The binder covers a surface of loops and adjoining helices on its target, a predicted GNAT family N-acyltransferase from Oscillospiraceae. This patch mixes nonpolar side chains, charged groups and exposed backbone.

Target sequence: MYEVKFALGLAMLPDAAAIREAVFMREQGFSDEFDETDKTAHHVVVYDGNRPMATGRTFSENGETYHLGRIAVLKEYRGLHLGALVVQSLEKKALQLGAKKLELSAQVRVKGFYKKLGYMPVGKEYPDEHVPHILMQKNV

Starting minibinder, 84 residues: GIEVPKEEDLIIRLEPPEPFSNAGYEFEVEYKGGKYYVEIDEKENIISIVEKRAGVSKKEVKEKLEKVKEKFLEKAKKEFKFNF

This is the structural model for those sequences.
Amino acid sequence: MYEVKFALGLAMLPDAAAIREAVFMREQGFSDEFDETDKTAHHVVVYDGNRPMATGRTFSENGETYHLGRIAVLKEYRGLHLGALVVQSLEKKALQLGAKKLELSAQVRVKGFYKKLGYMPVGKEYPDEHVPHILMQKNV
Amino acid sequence: GIEVPKEEDLIIRLEPPEPFSNAGYEFEVEYKGGKYYVEIDEKENIISIVEKRAGVSKKEVKEKLEKVKEKFLEKAKKEFKFNF
């Protein structure tokens, strides 16, 4: 049985930072992974015992639309549906905080992952870091 | 997952890509009683094999997959385009 832990602010959940470093920096090569939003976002880590496996964050600037992002699963724990569990855990947290709409910026290559979770593409594709992206939203 | 046609006692299922991987294609593979999660990049290199159910070594699975890689990837690309 997996344990799901939340914290407000990244400093309060260092395993989230460690997972993002492993996935986005070491595996994917990004250099500017962490930002000011990390200080105010709600972060989640999914555990198997003492083993952190997956993370994500959610935040809102207006209290009604919550953005989900930084969703990562350590390589050795992929294929266990943990990405979906992270998204669903963040959705539950956002609803508890008063969310009326959920949104995220998805690489077009992976829009199917989010469609399966009830998100719909909105607007035009746009480049981000030279990769096509699309805004995806879910009303709640 | 979407099963691609069988090759050499391999059962290969194409999985939808996930946002946290460098993989171009992701597969669930069954071989000789084992189950493995396999990531292949857009240059068609196998970049990850994770054992999900005990079976033969990951080295043996990788060698077997390499023998049939061009064939199953060609079919997987068609299925990806059609289904995702």
């Amino acid at each position: 049985m997996y344990e799901v832990k939340f914290a407000l602010g990244l400093a309060m959940l260092p395993d989230a930072a460690a997972i993002r470093e492993a996935v986005f920096m070491r595996e994917q090569g990004f250099s500017d992974e962490f930002d000011e939003t990390d200080k105010t976002a709600h972060h989640v880590v999914v555990y198997d015992g003492n083993r952190p496996m997956a993370t994500g964050r959610t935040f809102s600037e207006n209290g009604e639309t919550y953005h989900l992002g930084r969703i990562a699963v350590l390589k050795e724990y992929r294929g266990l549906h943990l990405g979906a569990l992270v998204v669903q855990s963040l959705e539950k947290k956002a609803l508890q905080l008063g969310a009326k709409k959920l949104e995220l910026s998805a690489q077009v290559r992976v829009k199917g992952f989010y469609k399966k979770l009830g998100y719909m593409p909105v607007g035009k594709e746009y480049p981000d870091e030279h990769v096509p992206h699309i805004l995806m939203q879910k009303n709640v | 997952g979407i099963e691609v046609p069988k090759e050499e006692d391999l059962i290969i299922r194409l999985e939808p890509p996930e946002p946290f991987s460098n993989a171009g294609y992701e597969f669930e593979v069954e071989y000789k009683g084992g189950k493995y999660y396999v990531e292949i990049d857009e240059k068609e290199n196998i970049i990850s094999i994770v054992e999900k159910r005990a079976g033969v070594s990951k080295k043996e699975v990788k060698e077997k997959l390499e023998k049939v890689k061009e064939k199953f990837l060609e079919k997987a690309k068609k299925e990806f385009k059609f289904n995702f």

At the start, a binder loop spanning positions 17 to 23 lies across the patch, with F20 against target I71, A72, V73, R78 and G83. Two binder strands meet the target loop around R78. All structures and outcomes here come from computational prediction, and none rests on a binding measurement.

Each variant makes one or more swaps in the binder and is compared with the reference, the best design so far.

## Variant 1: F80->L

Binder F80, in a helix, only grazes target R109. What does leucine do here?

Prediction: The modelled interface is essentially unchanged, and the reference stands. L80 has no steady target contact, and binder P17 loses its packing against target V110, so neither contact seems decisive.

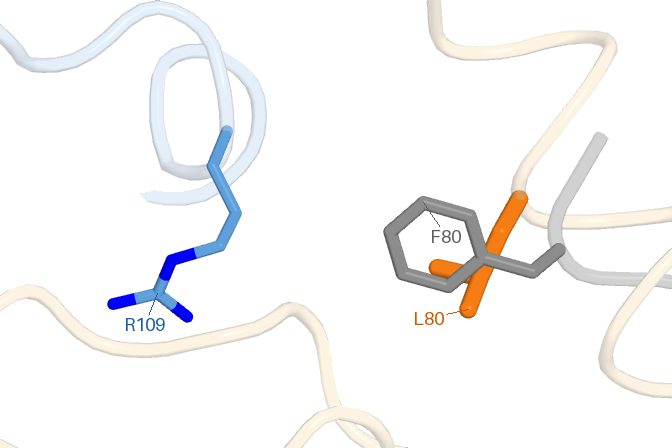
F80->L beside target R109, with the old side chain gray, the new one orange and target residues blue. The close-ups each come from a single predicted structure, whose polar contacts are dashed; the text counts only contacts that most of the models share.

## Variant 2: P19->N

In the binder loop, P19 rests against target F113 and Y114. How does asparagine compare?

Prediction: The modelled interface holds level, so proline stays. The pose shifts: N19 hydrogen-bonds to target Q28 and lies against R78, while binder E18 leaves target F113 for V73, R78 and G79. Binder F20 loses target A72 and V73, and the gains and losses may cancel.

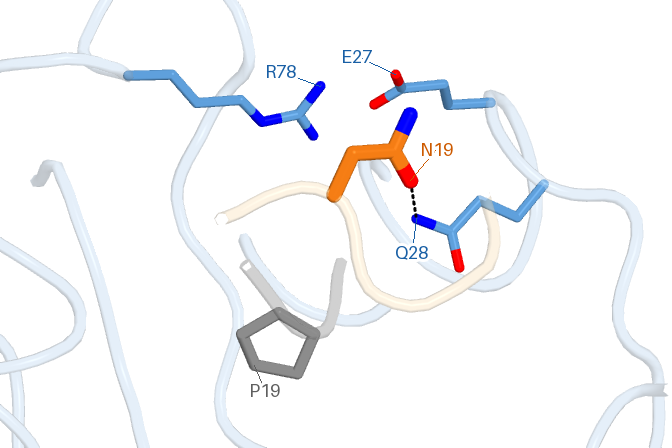
P19->N near target E27, Q28 and R78, with the old binder laid onto the new pose.

## Variant 3: N22->T, A23->K, S48->D

Binder N22 hydrogen-bonds to the backbone of target E27 and touches Q28. Binder A23 makes a backbone hydrogen bond to target R109, and strand residue S48 brushes target K75. What follows when all three change?

Prediction: The modelled interface deteriorates, and the swaps are dropped. No reliable pose emerges, and the loss cannot be assigned to any one swap.

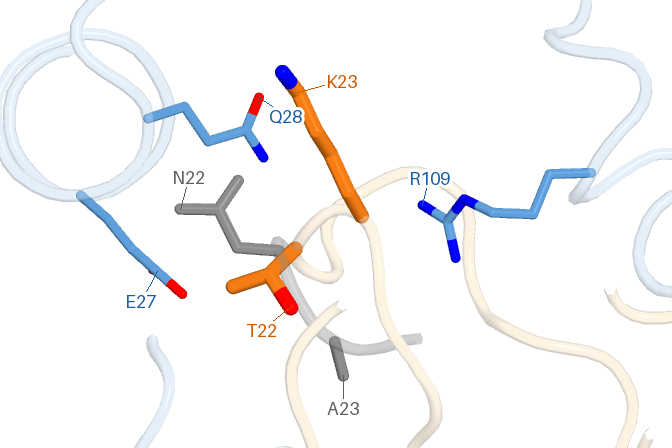
N22->T and A23->K with target E27, Q28 and R109.

## Variant 4: K52->H

From a binder strand, K52 hydrogen-bonds to the backbone of target R78. What is the effect of histidine?

Prediction: The modelled interface improves, making this the reference. H52 keeps the bond and adds packing against target G79 and L80, although binder E18 loses touch with target F113. A shorter, largely neutral side chain may sit more comfortably than lysine beside the positive R78.

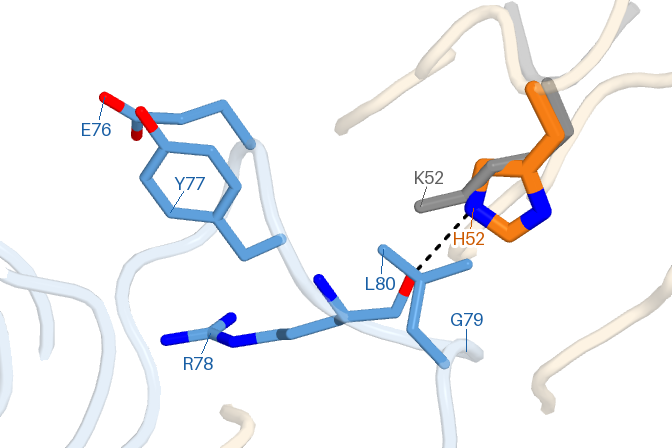
K52->H beside the target stretch from E76 to L80.

## Variant 5: P19->E

Binder P19 now lies against target V110, F113 and Y114. How does glutamate fare?

Prediction: With glutamate the modelled interface deteriorates, so proline remains. The binder cannot be placed with confidence. One plausible cause is the cost of bringing a negative charge onto a largely nonpolar patch.

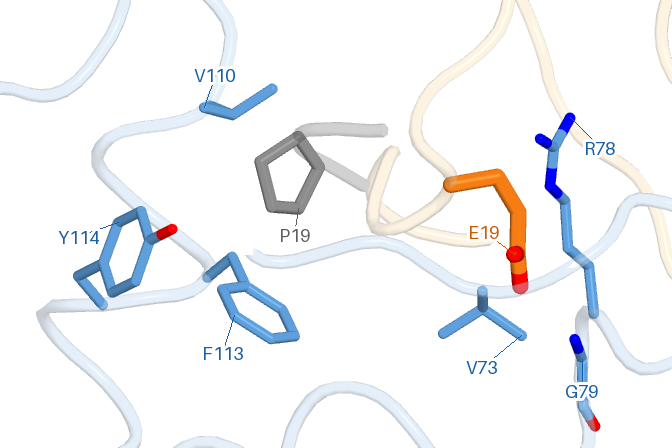
P19->E laid onto the earlier pose, with target residues including V110, F113 and Y114.

## Variant 6: P19->D

What if the same proline, against target V110, F113 and Y114, becomes aspartate?

Prediction: Again the modelled interface deteriorates, leaving no dependable pose, and the swap is discarded. Asparagine is similar in size and is tolerated, which points to charge as the likely problem.

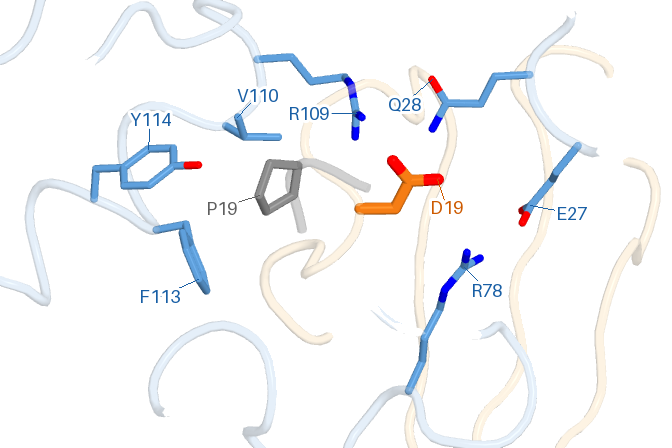
P19->D laid onto the earlier pose, with target residues including R109, V110, F113 and Y114.

## Variant 7: E39->F

Binder E39, on a strand, forms a salt bridge with target R78 but also sits near the like charge of target E27. What does phenylalanine bring?

Prediction: The modelled interface deteriorates sharply, and E39 stays. The pose becomes uncertain. The salt bridge probably outweighs any repulsion from E27, though the ring's bulk could also be at fault.

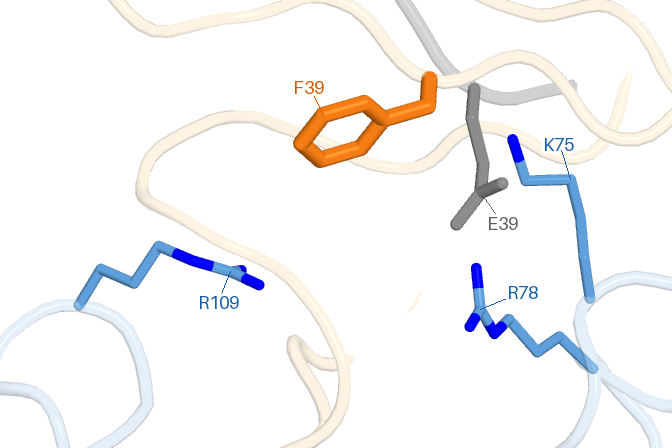
E39->F with target K75, R78 and R109.

## Variant 8: S48->N

Binder S48 sits on a strand, in contact with target K75. What happens with asparagine?

Prediction: The modelled interface improves, and N48 is carried forward. It still touches target K75 and now hydrogen-bonds to its backbone, while binder I47 gains a backbone hydrogen bond to the same residue. The longer amide probably reaches a partner that serine cannot, helping to secure the strand.

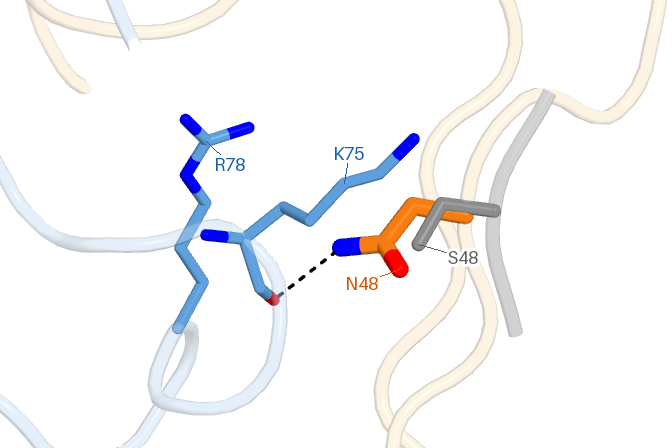
S48->N with target K75 and R78.

## Variant 9: P19->H

How does histidine compare with binder P19, which covers target V110, F113 and Y114?

Prediction: Little changes in the quality of the modelled interface, and the reference stands. H19 only skims target V110, but binder G24 gains a backbone hydrogen bond to target R109, which may offset the lost packing.

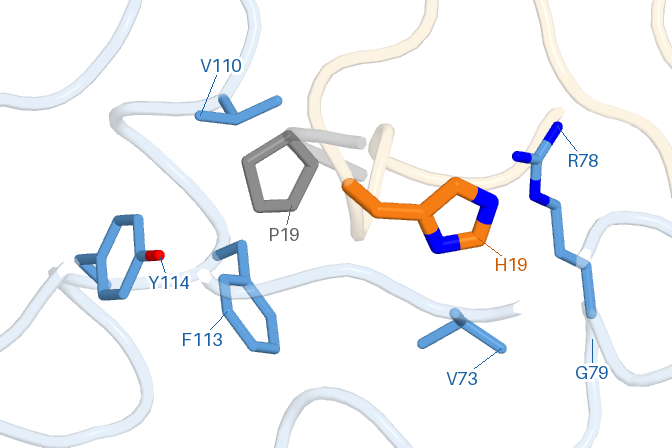
P19->H with target residues including V110, F113 and Y114.

## Variant 10: F20->L

Binder F20 nestles among target I71, A72, V73, R78 and G83, and its backbone hydrogen-bonds to target Q28 and R78. What does leucine do in its place?

Prediction: The modelled interface fares about the same, and F20 is retained. L20 keeps the packing against target V73 and R78 and the backbone bond to R78. This smaller, branched hydrophobe apparently suffices in this reference.

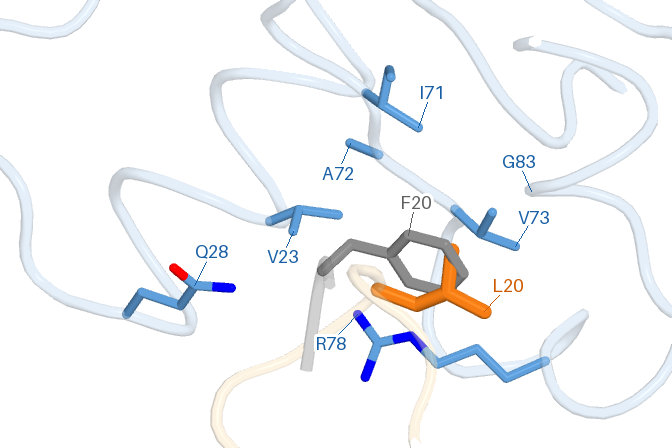
F20->L among target residues including I71, A72, V73 and R78.

## Variant 11: H52->Q

Binder H52 hydrogen-bonds to the backbone of target R78 and leans on G79 and L80. How does glutamine fare?

Prediction: The modelled interface holds steady, so histidine stays. Q52 bonds to the backbone of target G79 instead, without histidine's packing. A neutral partner for the target backbone may therefore matter more here than the ring.

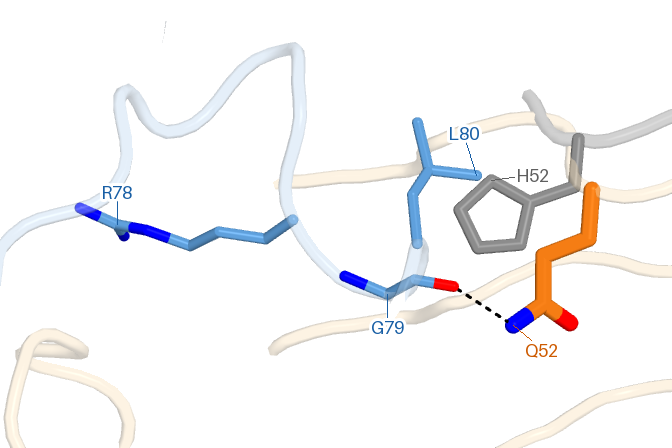
H52->Q with target R78, G79 and L80.

## Variant 12: P19->L, F20->V, S21->G

Binder P19 meets target V110, F113 and Y114; binder F20 occupies the site around target V73; binder S21 lightly touches target Q28, R78 and R109. What comes of swapping all three?

Prediction: The modelled interface deteriorates, and none is kept. L19 contacts target I71, G83, F113 and Y114, but V20 touches only target R78 and lacks the backbone bonds, while G21 makes scant contact. Reduced packing at 20 or a looser loop could be responsible, but the swaps are not tested separately.

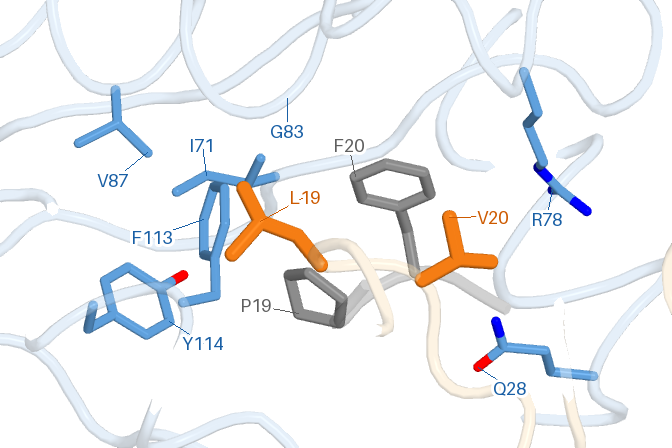
F20->V and P19->L with target residues including I71, R78, G83, F113 and Y114.

## Variant 13: P17->A, S21->T, N22->M

Binder P17 rests on target R109 and V110; binder S21 grazes target Q28, R78 and R109; binder N22 bonds to the backbone of target E27 and touches Q28. What does this combination do?

Prediction: The modelled interface improves, and all three swaps enter the reference. A17 makes only faint contact. T21 lies against target R78 and forms a backbone hydrogen bond to R109, while M22 packs along target E27 and Q28 without the old bond. The added packing may help, though no single swap can take the credit.

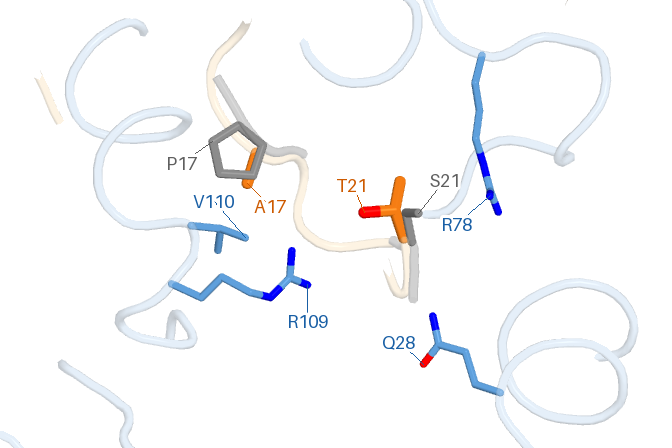
S21->T and P17->A with target Q28, R78, R109 and V110.

## Variant 14: A17->E

Binder A17 just brushes target R109, V110 and F113. What is the effect of glutamate?

Prediction: The modelled interface deteriorates greatly, so alanine remains. Rather than pairing with target R109, E17 touches target G79 and hydrogen-bonds to H81. Binder E18 leaves target F113, and binder F20 loses its bond to target Q28 and its contact with I71. The swap seems to displace the loop.

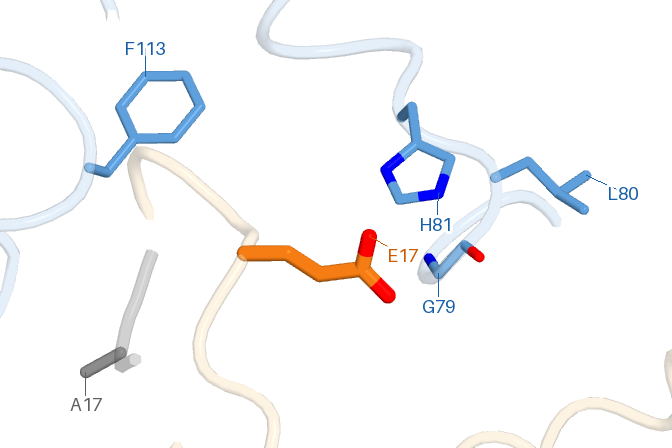
A17->E near target G79, L80, H81 and F113, with the old binder laid onto the new pose.

## Variant 15: F20->M

Binder F20 still contacts target I71, A72, V73, R78 and G83. How does methionine compare?

Prediction: There is a large deterioration in the modelled interface, and F20 stays. M20 keeps the backbone bonds to target Q28 and R78 and the packing from I71 to V73, but no longer packs against R78 or G83. Leucine, tolerated in an earlier reference, does pack against R78, so that contact may be the important one.

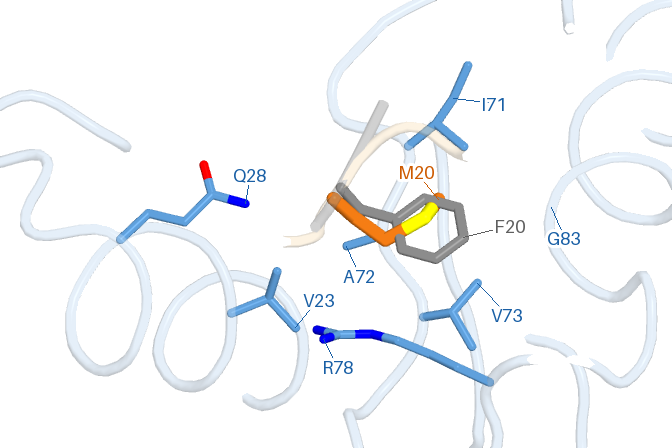
F20->M among target residues including I71, V73, R78 and G83.

## Variant 16: P19->E

With its loop now altered, binder P19 still touches target V110, F113 and Y114. What does glutamate do in this setting?

Prediction: Here too the modelled interface deteriorates, and proline is kept. E19 contacts target V73 instead. Binder T21 gains a hydrogen bond to target R109, but binder F20 loses target I71 and its backbone bond to R78. This fits the idea that an acid avoids the aromatic patch and disturbs the loop.

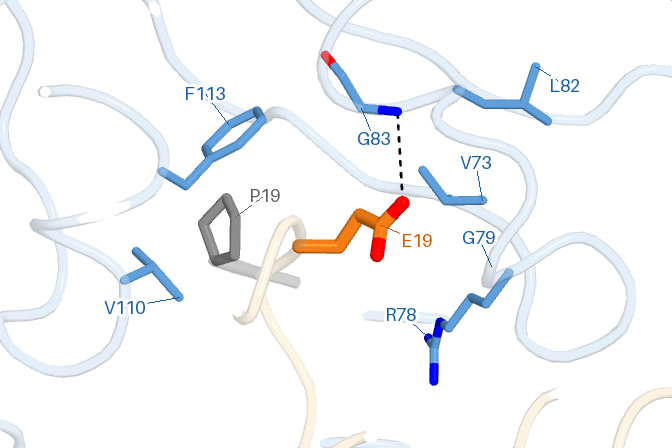
P19->E with target residues including V73, R78, V110 and F113.

## Variant 17: P5->Y

Binder P5, in the first strand, has no lasting contact with the target. What happens with tyrosine?

Prediction: The modelled interface improves, and this becomes the reference. Y5 also lacks steady contact, yet binder P16 now meets target F113, and binder F84 meets target G112. Direct contacts at 5 do not explain the gain; the binder's fold may adjust.

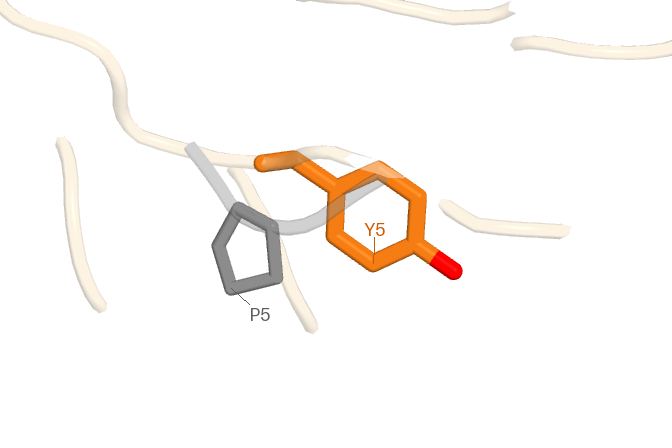
P5->Y, with no target residue near enough to draw.

## Variant 18: E18->I

In the binder loop, E18 lies against target F113. How does isoleucine fare?

Prediction: The modelled interface deteriorates severely, and E18 is retained. No trustworthy pose remains to explain why. Isoleucine branches close to the backbone, which might distort the loop.

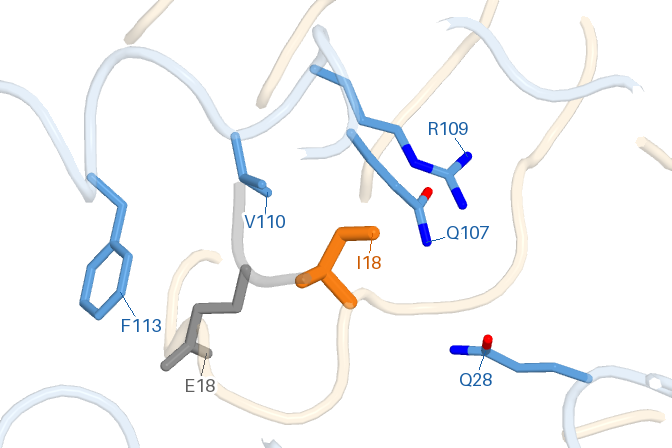
E18->I with target Q28, Q107, R109, V110 and F113.

## What the predictions favor

The best design is variant 17, whose modelled interface is confidently placed and greatly improved over the start. It carries P5->Y, P17->A, S21->T, N22->M, S48->N and K52->H.

Final sequence: GIEVYKEEDLIIRLEPAEPFTMAGYEFEVEYKGGKYYVEIDEKENIINIVEHRAGVSKKEVKEKLEKVKEKFLEKAKKEFKFNF

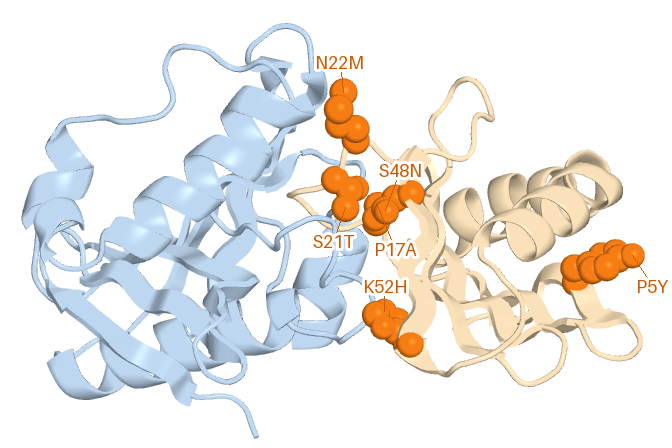
The final complex, with the target pale blue, the binder pale orange and side chains that differ from the start as orange spheres.

In the binder loop, the predictions favor a hydrophobe at 20 that reaches both target V73 and R78: phenylalanine, or leucine in the setting tested. Proline at 19 covers target F113 and Y114, with asparagine and histidine tolerated, and glutamate suits 18. Binder A17, T21 and M22 are supported as a group.

Along the binder strands, they favor an acid at 39 to pair with target R78, and largely neutral hydrogen-bonding side chains facing the target backbone: asparagine at 48, and histidine or glutamine at 52. Tyrosine at 5 appears to help indirectly.

The predictions argue against acids at binder positions 17 and 19, isoleucine at 18, methionine at 20 and phenylalanine in place of the salt bridge at 39.